# Mutating a minibinder against a helix-turn-helix protein

The starting design is a 76-residue minibinder that lays its first and third helices against a helix-turn-helix type 11 domain-containing protein from Arcobacteraceae. All structures and binding outcomes here are computed, not measured.

Target sequence: MEEKYFDLKFLLLEKLNLIEELSFIEAKKEKFESNDIVTSTRILTLIQNGTFTSSELAKKLNISRQAIHKSINNLCSKGYLLLHNEETIKKNKHIYITEKGKELLICRNNVMKKVEKTVKEKIGKDDFLKLKELLKKDWD

Starting design: SEKDDDDKQFLKTLLELLLKIIQFFLPDFDNSPKVQAFKSEIEEIMSSNNLDDMTAEEVLALKRKIRKRFRDFIYN

Backbone model:
């Protein structure tokens, strides 16, 4: 039962499942809904970092414009995003992050820092940093 | 409550994913008595628990129990 049954696919899936649990547990301690914290905040991050249109988001996330439109509308309804419907921005509607959305991103970053601290304490800082560096490399 | 129901659905999804990961790791060609006994233990645990009647906290505890049993099994 030793290491001959531990392929890379299994190891990554089991660890991802654990990371999702740890993120959820930490997110429950926050004042935002845990699902808002642990489900994709990648749209909010892209907008905060200068991506302002649905077409740019669809391209960067490699999903359909219809899926992006649905996600944007949902985030707007929760108060995290605002659409600029005024003609000062012409035909390209610009998407802006609200103060509530910025607070959600800060909260998510704090949650992930706590999760990473838990992992560092278990495997050591040097091994944790090596792991992240290896995962950042191009594998194809 | 609505929040507990949302939390429970998220944790149920993670539990279901964990169970699929365990099934993938225990290959079908390994019918040893140890592997069969472990599979039966997991099936008994799952059949003994009605997820619909559980709180989110209870689902989390169940997931952690299964993960611990699986890790104890693979490292012993």
């Amino acid at each position: 039962m030793e290491e001959k049954y531990f392929d890379l696919k299994f190891l990554l899936l089991e660890k991802l499942n654990l990371i999702e649990e740890l993120s959820f547990i930490e997110a429950k301690k926050e004042k935002f809904e845990s699902n808002d914290i642990v489900t994709s905040t990648r749209i909010l991050t892209l907008i905060q970092n200068g991506t302002f249109t649905s077409s740019e988001l669809a391209k960067k996330l490699n999903i359909s414009r219809q899926a992006i439109h649905k996600s944007i509308n949902n985030l707007c309804s929760k108060g995290y995003l605002l659409l600029h419907n005024e003609e000062t921005i012409k035909k390209n509607k610009h998407i802006y992050i609200t103060e509530k959305g910025k607070e959600l991103l800060i909260c998510r970053n704090n949650v992930m820092k706590k999760v990473e601290k838990t992992v560092k304490e278990k495997i050591g800082k040097d091994d944790f940093l090596k792991l992240k560096e290896l995962l950042k490399k191009d594998w194809d | 409550s609505e929040k507990d129901d949302d939390d429970k659905q998220f944790l149920k999804t993670l539990l279901e994913l964990l169970l699929k990961i365990i099934q993938f790791f225990l290959p079908d060609f390994d019918n040893s008595p140890k592997v069969q006994a472990f599979k039966s233990e997991i099936e008994e645990i799952m059949s003994s628990n009605n997820l619909d009647d559980m709180t989110a906290e209870e689902v989390l505890a169940l997931k952690r129990k299964i993960r611990k049993r699986f890790r104890d099994f693979i490292y012993n």

Along the binder's helix 1, Asp7, Phe10 and Leu11 gather around target Phe24, Leu14 lies near the middle of the interface, and Ile21 and Phe25 reach target Phe10. Helix 3 supplies Lys63, Arg64, Arg67 and Arg71, which pair with target Glu21 and Glu14, and its hydrophobic end covers target Met1, Phe6 and Phe10. Each mutation is made in the binder, on the running best, which is initially this design.

## L17F

Binder Leu17, in helix 1, only grazes target Asn17. Against the running best, L17F likely ties on binding and is not kept. The ring packs against target Leu13, Leu16 and Asn17, and binder Leu14 also gains contact with Asn17, but the extra packing brings no evident benefit.

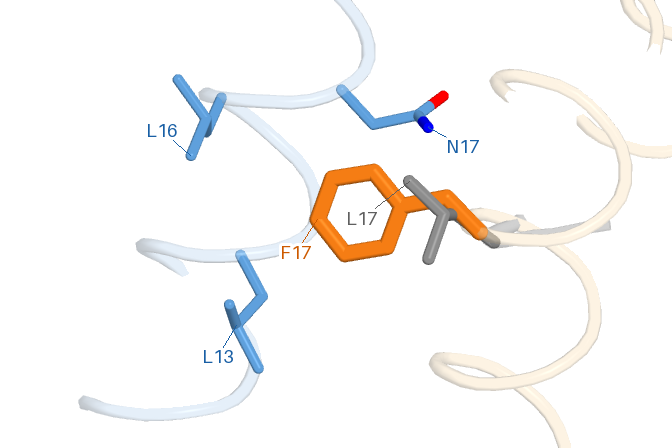
L17F beside target Leu13, Leu16 and Asn17, with the old side chain in gray, the new one in orange and target residues in blue. In every panel, a dashed line is a polar contact in that particular model; only those that persist from model to model count as bonds in the text.

## K63H

Binder Lys63, in helix 3, hydrogen-bonds to target Asn17 and forms a salt bridge with Glu21. The K63H mutant is classed as affinity-reducing in the prediction and is dropped. It has no reliable bound pose. Histidine is shorter and mostly uncharged, so it probably cannot serve both partners.

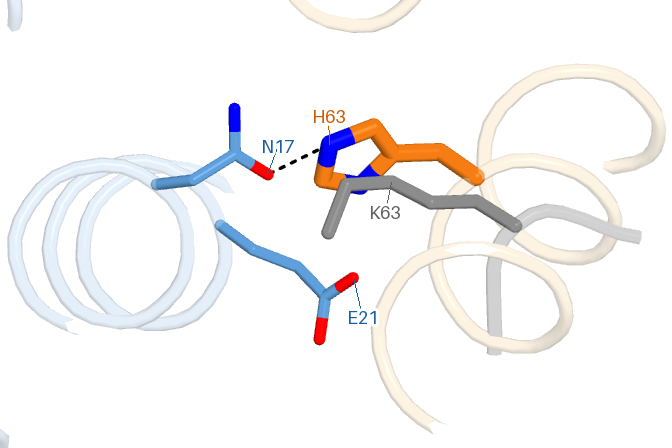
K63H with target Asn17 and Glu21.

## L14F

In helix 1, binder Leu14 packs against target Glu20 and Glu21 and has a backbone hydrogen bond to Asn17. The predicted consequence of L14F is weakened binding, so leucine stays. The mutant cannot be placed on the target with confidence, perhaps because a broad, rigid ring fits this site poorly.

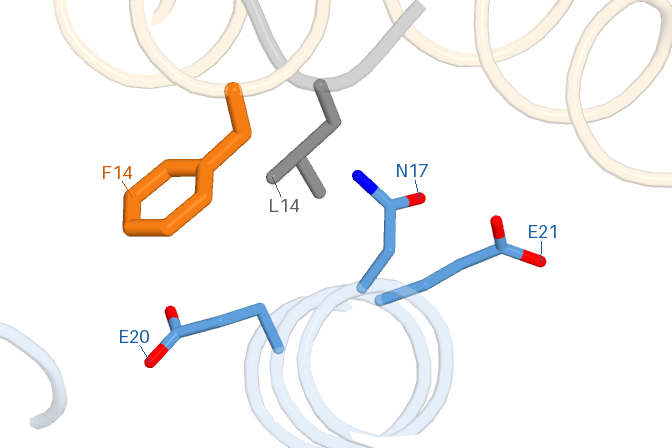
L14F with target Asn17, Glu20 and Glu21.

## I74L

Binder Ile74, near the end of helix 3, rests on target Phe6. In essence, I74L leaves expected binding where it was and is not adopted. Leucine touches target Phe10 as well as Phe6, but the two similarly sized side chains appear interchangeable here.

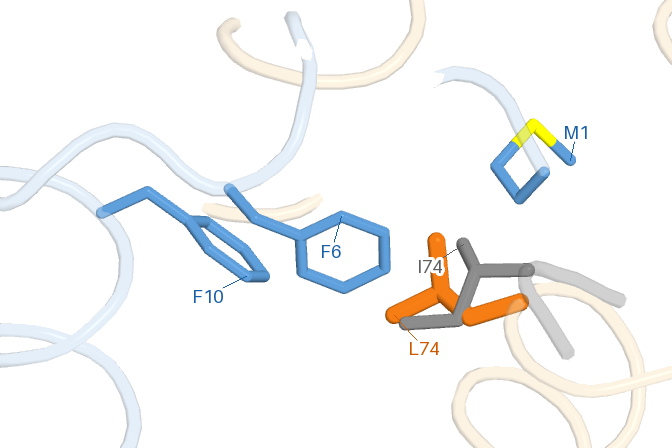
I74L with target Met1, Phe6 and Phe10.

## L11F

Binder Leu11, in helix 1, lies against target Phe24. L11F likely ties with the running best, which stands. The new ring keeps that contact, and binder Arg64 gains packing against target Glu21. Either hydrophobic side chain seems adequate to cover the target's ring.

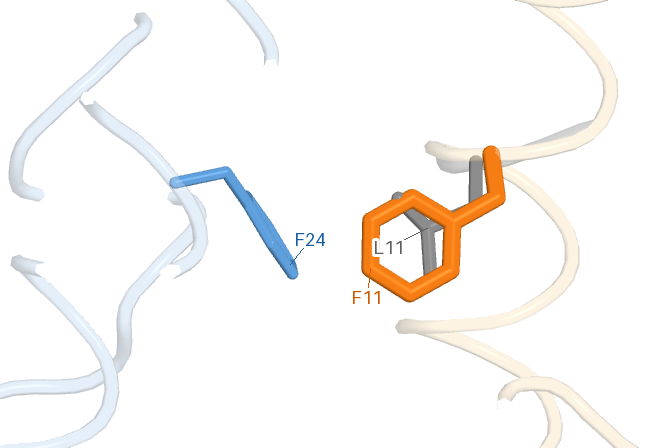
L11F with target Phe24.

## L17K

L17K replaces the helix 1 leucine that brushes target Asn17 with a charged residue. The prediction classes this mutant as affinity-enhancing, and it becomes the running best.

Lys17 makes only glancing contact with target Asn17 and Glu20. Binder Leu14 gains packing on Asn17, but it also did so in L17F, so the contacts do not explain the improvement. A positive charge may suit the acidic surroundings better than either hydrophobic residue, although no salt bridge appears.

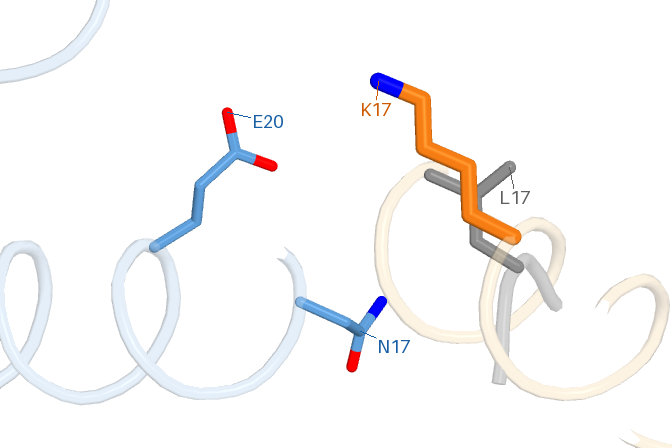
L17K with target Asn17 and Glu20.

## F24Y

Binder Phe24, late in helix 1, has no persistent contact with the target. The modelled consequence of F24Y is strengthened binding, and the mutation is carried forward with L17K.

Tyr24 hydrogen-bonds to target Asp7 and packs against Asp7, Lys9 and Phe10. Binder Ile21 also gains contact with target Glu14 and Asn17. The added hydroxyl plausibly anchors the ring and helps seat this end of the helix.

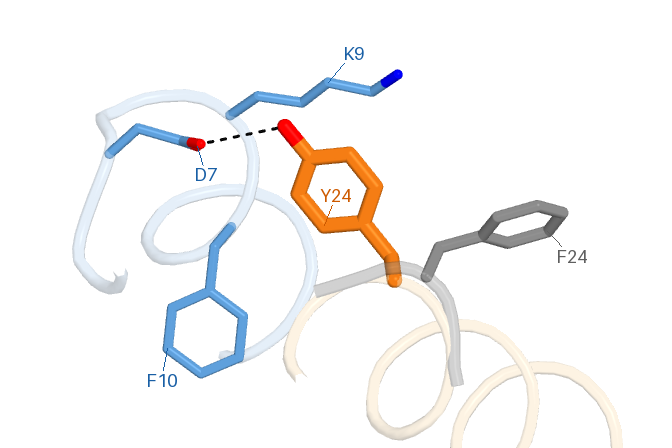
F24Y with target Asp7, Lys9 and Phe10.

## F29Q

Binder Phe29 sits in the loop after helix 1 and makes no lasting target contact. F29Q pushes predicted binding sharply downward and is discarded. No trustworthy pose emerges, and lost interface contacts cannot account for that. The ring may instead support the binder's own fold, holding the loop and neighboring helices in place.

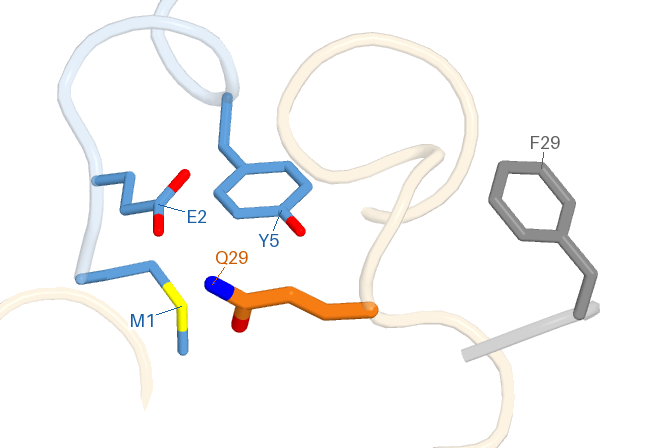
F29Q laid onto the earlier design's pose, with target Met1, Glu2 and Tyr5.

## L11R

L11R puts arginine in place of the helix 1 leucine that covers target Phe24. Against the running best, it likely loses by a wide margin and is set aside. The complex is no longer confidently modelled. Since phenylalanine is tolerated, the position seems to need a nonpolar side chain, and a positive charge near target Lys28 may add repulsion.

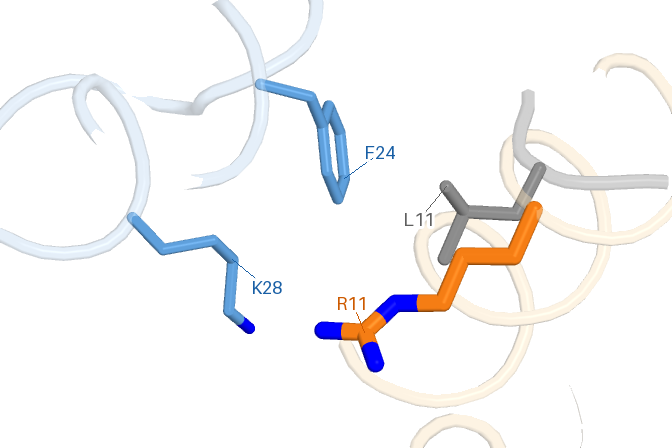
L11R with target Phe24 and Lys28.

## F70H

Binder Phe70, in helix 3, packs against target Phe10. The F70H mutant is predicted to reduce affinity and is not retained.

Histidine still touches target Phe10, and binder Phe25 gains contact with Lys9. However, binder Tyr24 loses its hydrogen bond to target Asp7, and Ile21 loses its packing on target Glu14 and Asn17. The smaller, more polar ring apparently changes how helix 1 sits.

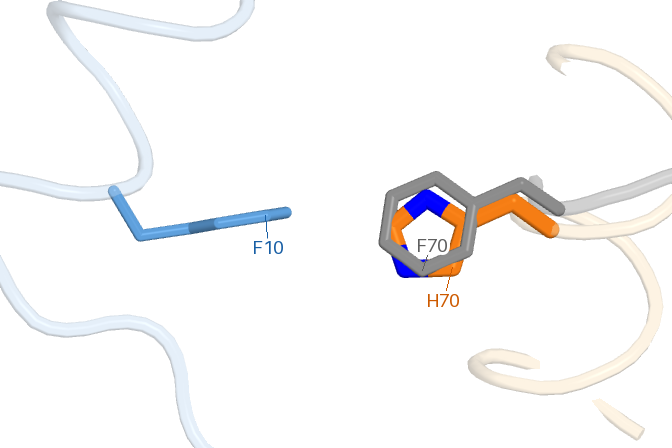
F70H with target Phe10.

## I74L with Lys17 and Tyr24 present

In the current running best, binder Ile74 packs against target Met1, Phe6 and Phe10 and shares a backbone-to-backbone hydrogen bond with Met1. The expected consequence of I74L is preserved binding, so isoleucine remains. Leucine keeps only the Phe6 contact, which suggests that the others contribute little.

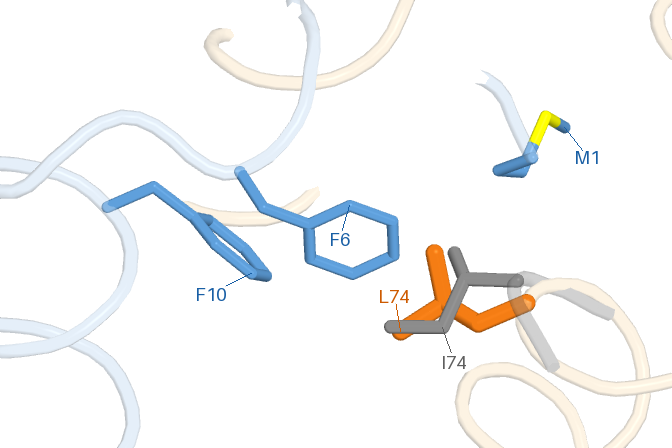
I74L in the updated design, with target Met1, Phe6 and Phe10.

## F10N

Binder Phe10, in helix 1, now packs against target Phe24, Val38 and Thr39. F10N drives computed binding steeply downward and is rejected. The mutant has no dependable pose. A small polar amide probably cannot replace the ring's cover over this largely nonpolar patch.

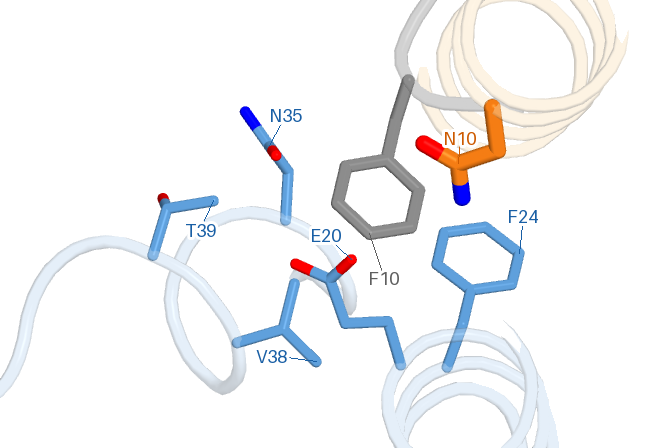
F10N laid onto the earlier design's pose, with target Glu20, Phe24, Asn35, Val38 and Thr39.

## D7Y

Binder Asp7, early in helix 1, touches target Phe24 and forms a salt bridge with Lys28. D7Y likely loses heavily to the running best, and aspartate stays. The bound arrangement becomes uncertain. Tyrosine removes the negative charge and adds considerable bulk, and either change could be responsible.

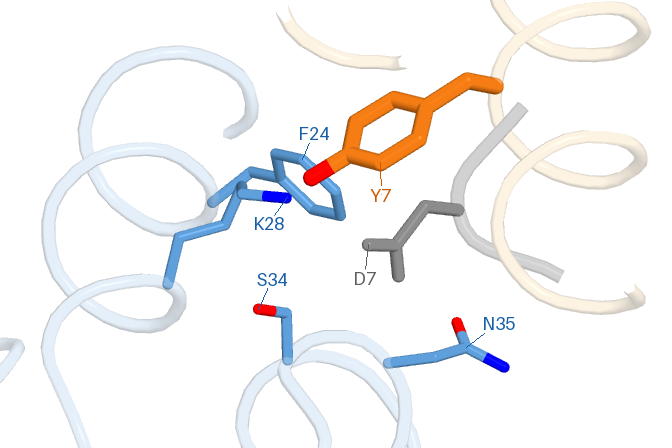
D7Y laid onto the earlier design's pose, with target Phe24, Lys28, Ser34 and Asn35.

## L14Q

Binder Leu14 now packs against target Asn17, Glu20 and Glu21, with its backbone hydrogen bond to Asn17 intact. The L14Q mutant is classed as affinity-neutral in the prediction and is not taken up.

Glutamine keeps the backbone bond, packs only on target Glu20 and adds a hydrogen bond to it. The new polar contact may offset the lost packing.

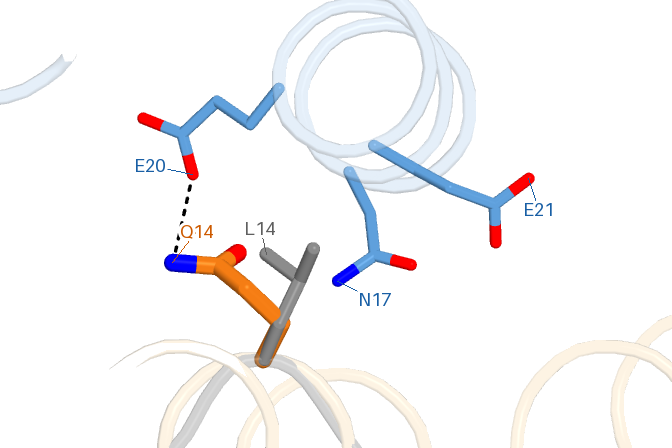
L14Q with target Asn17, Glu20 and Glu21.

## I74A

I74A trims the helix 3 isoleucine that touches target Met1, Phe6 and Phe10 down to a methyl group. The predicted consequence is strengthened binding, and this mutant becomes the running best, keeping Lys17 and Tyr24.

Ala74 retains the backbone hydrogen bond with target Met1 but packs only on Phe6, so no added contact explains the gain. Alanine favors helices and may let this end settle more comfortably than either bulky isoleucine or leucine does.

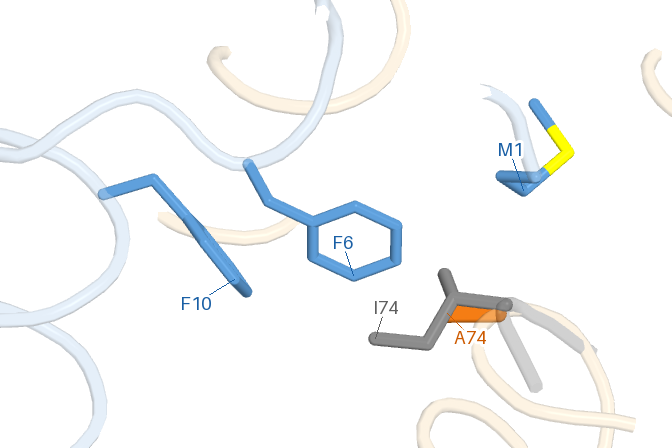
I74A with target Met1, Phe6 and Phe10.

## Y24Q

Binder Tyr24 hydrogen-bonds to target Asp7 and lies against Asp7, Lys9 and Phe10. Y24Q moves expected binding downward, so tyrosine is retained. Glutamine loses these contacts and merely skims target Leu13. Given the earlier result with phenylalanine, the site seems to reward the ring and hydroxyl together.

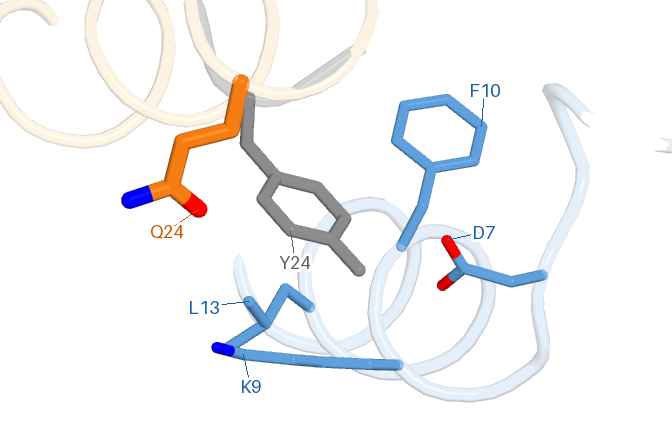
Y24Q with target Asp7, Lys9, Phe10 and Leu13.

## L14K

L14K introduces a positive charge where binder Leu14 packs against target Asn17, Glu20 and Glu21. Against the running best, it likely loses on binding and is dropped.

Lysine keeps the backbone hydrogen bond and forms a salt bridge with target Glu20, but packs on that residue alone. Glutamine gives up the same packing without penalty, so the charge may be the problem: it is costly to shield from water, and binder Lys17 and Lys63 are nearby.

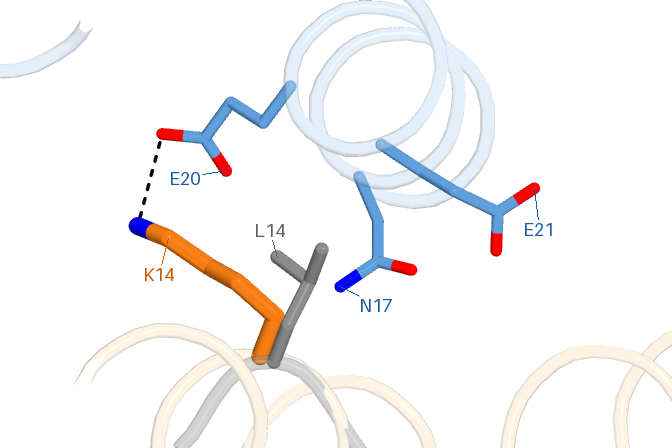
L14K with target Asn17, Glu20 and Glu21.

## F25L

Binder Phe25, at the end of helix 1, packs against target Met1, Tyr5, Phe6 and Phe10. The F25L mutant is predicted to be affinity-reducing and is not kept.

Leucine still reaches the three aromatic residues, but the Met1 contact passes to binder Leu26, and binder Pro27 loses its packing on target Tyr5. The larger, flat ring probably fills this aromatic cluster better.

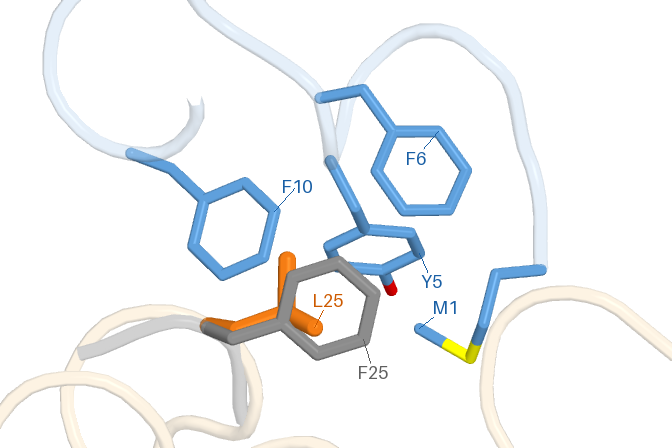
F25L with target Met1, Tyr5, Phe6 and Phe10.

## The resulting design

The best design overall carries L17K, F24Y and I74A. It is predicted to bind far better than the starting design, and its interface is modelled with confidence.

Final sequence: SEKDDDDKQFLKTLLEKLLKIIQYFLPDFDNSPKVQAFKSEIEEIMSSNNLDDMTAEEVLALKRKIRKRFRDFAYN

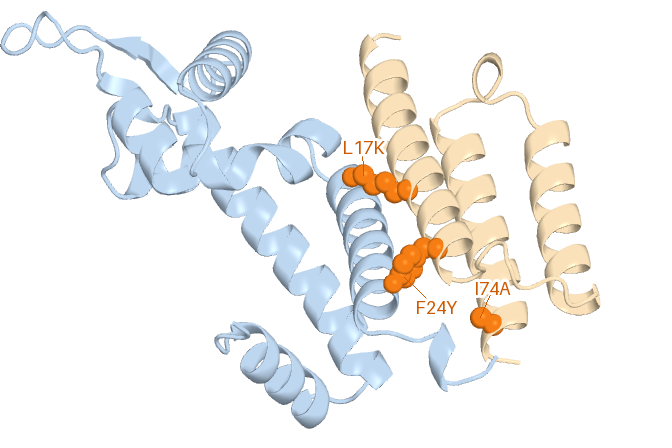
The whole final complex, with the target in pale blue, the binder in pale orange and the side chains that differ from the start as orange spheres.

## What this target wants from a binder

The predictions favor hydrophobic cover over two target patches. Around target Phe24 and Val38, they favor phenylalanine at binder position 10 and leucine or phenylalanine at 11. Around target Tyr5, Phe6 and Phe10, they favor phenylalanine at binder positions 25 and 70, with a small alanine at 74.

The favored polar contacts are specific: binder Asp7 with target Lys28, binder Tyr24 with target Asp7, and binder Lys63 with target Asn17 and Glu21. Binder position 14 accepts uncharged, flexible leucine or glutamine, while lysine is preferred at the lightly engaged position 17. Binder Ile21 also packs across the interface, and Arg67 and Arg71 pair with target Glu14, although no mutant tests their importance.

The predictions argue most strongly against asparagine at binder position 10, arginine at 11, tyrosine at 7 and glutamine at 29, where phenylalanine matters despite making no steady target contact. They also disfavor histidine at 63 or 70, phenylalanine or lysine at 14, and loss of the ring at 24 or 25. Extra packing or a new salt bridge is not by itself enough to improve predicted binding to this target.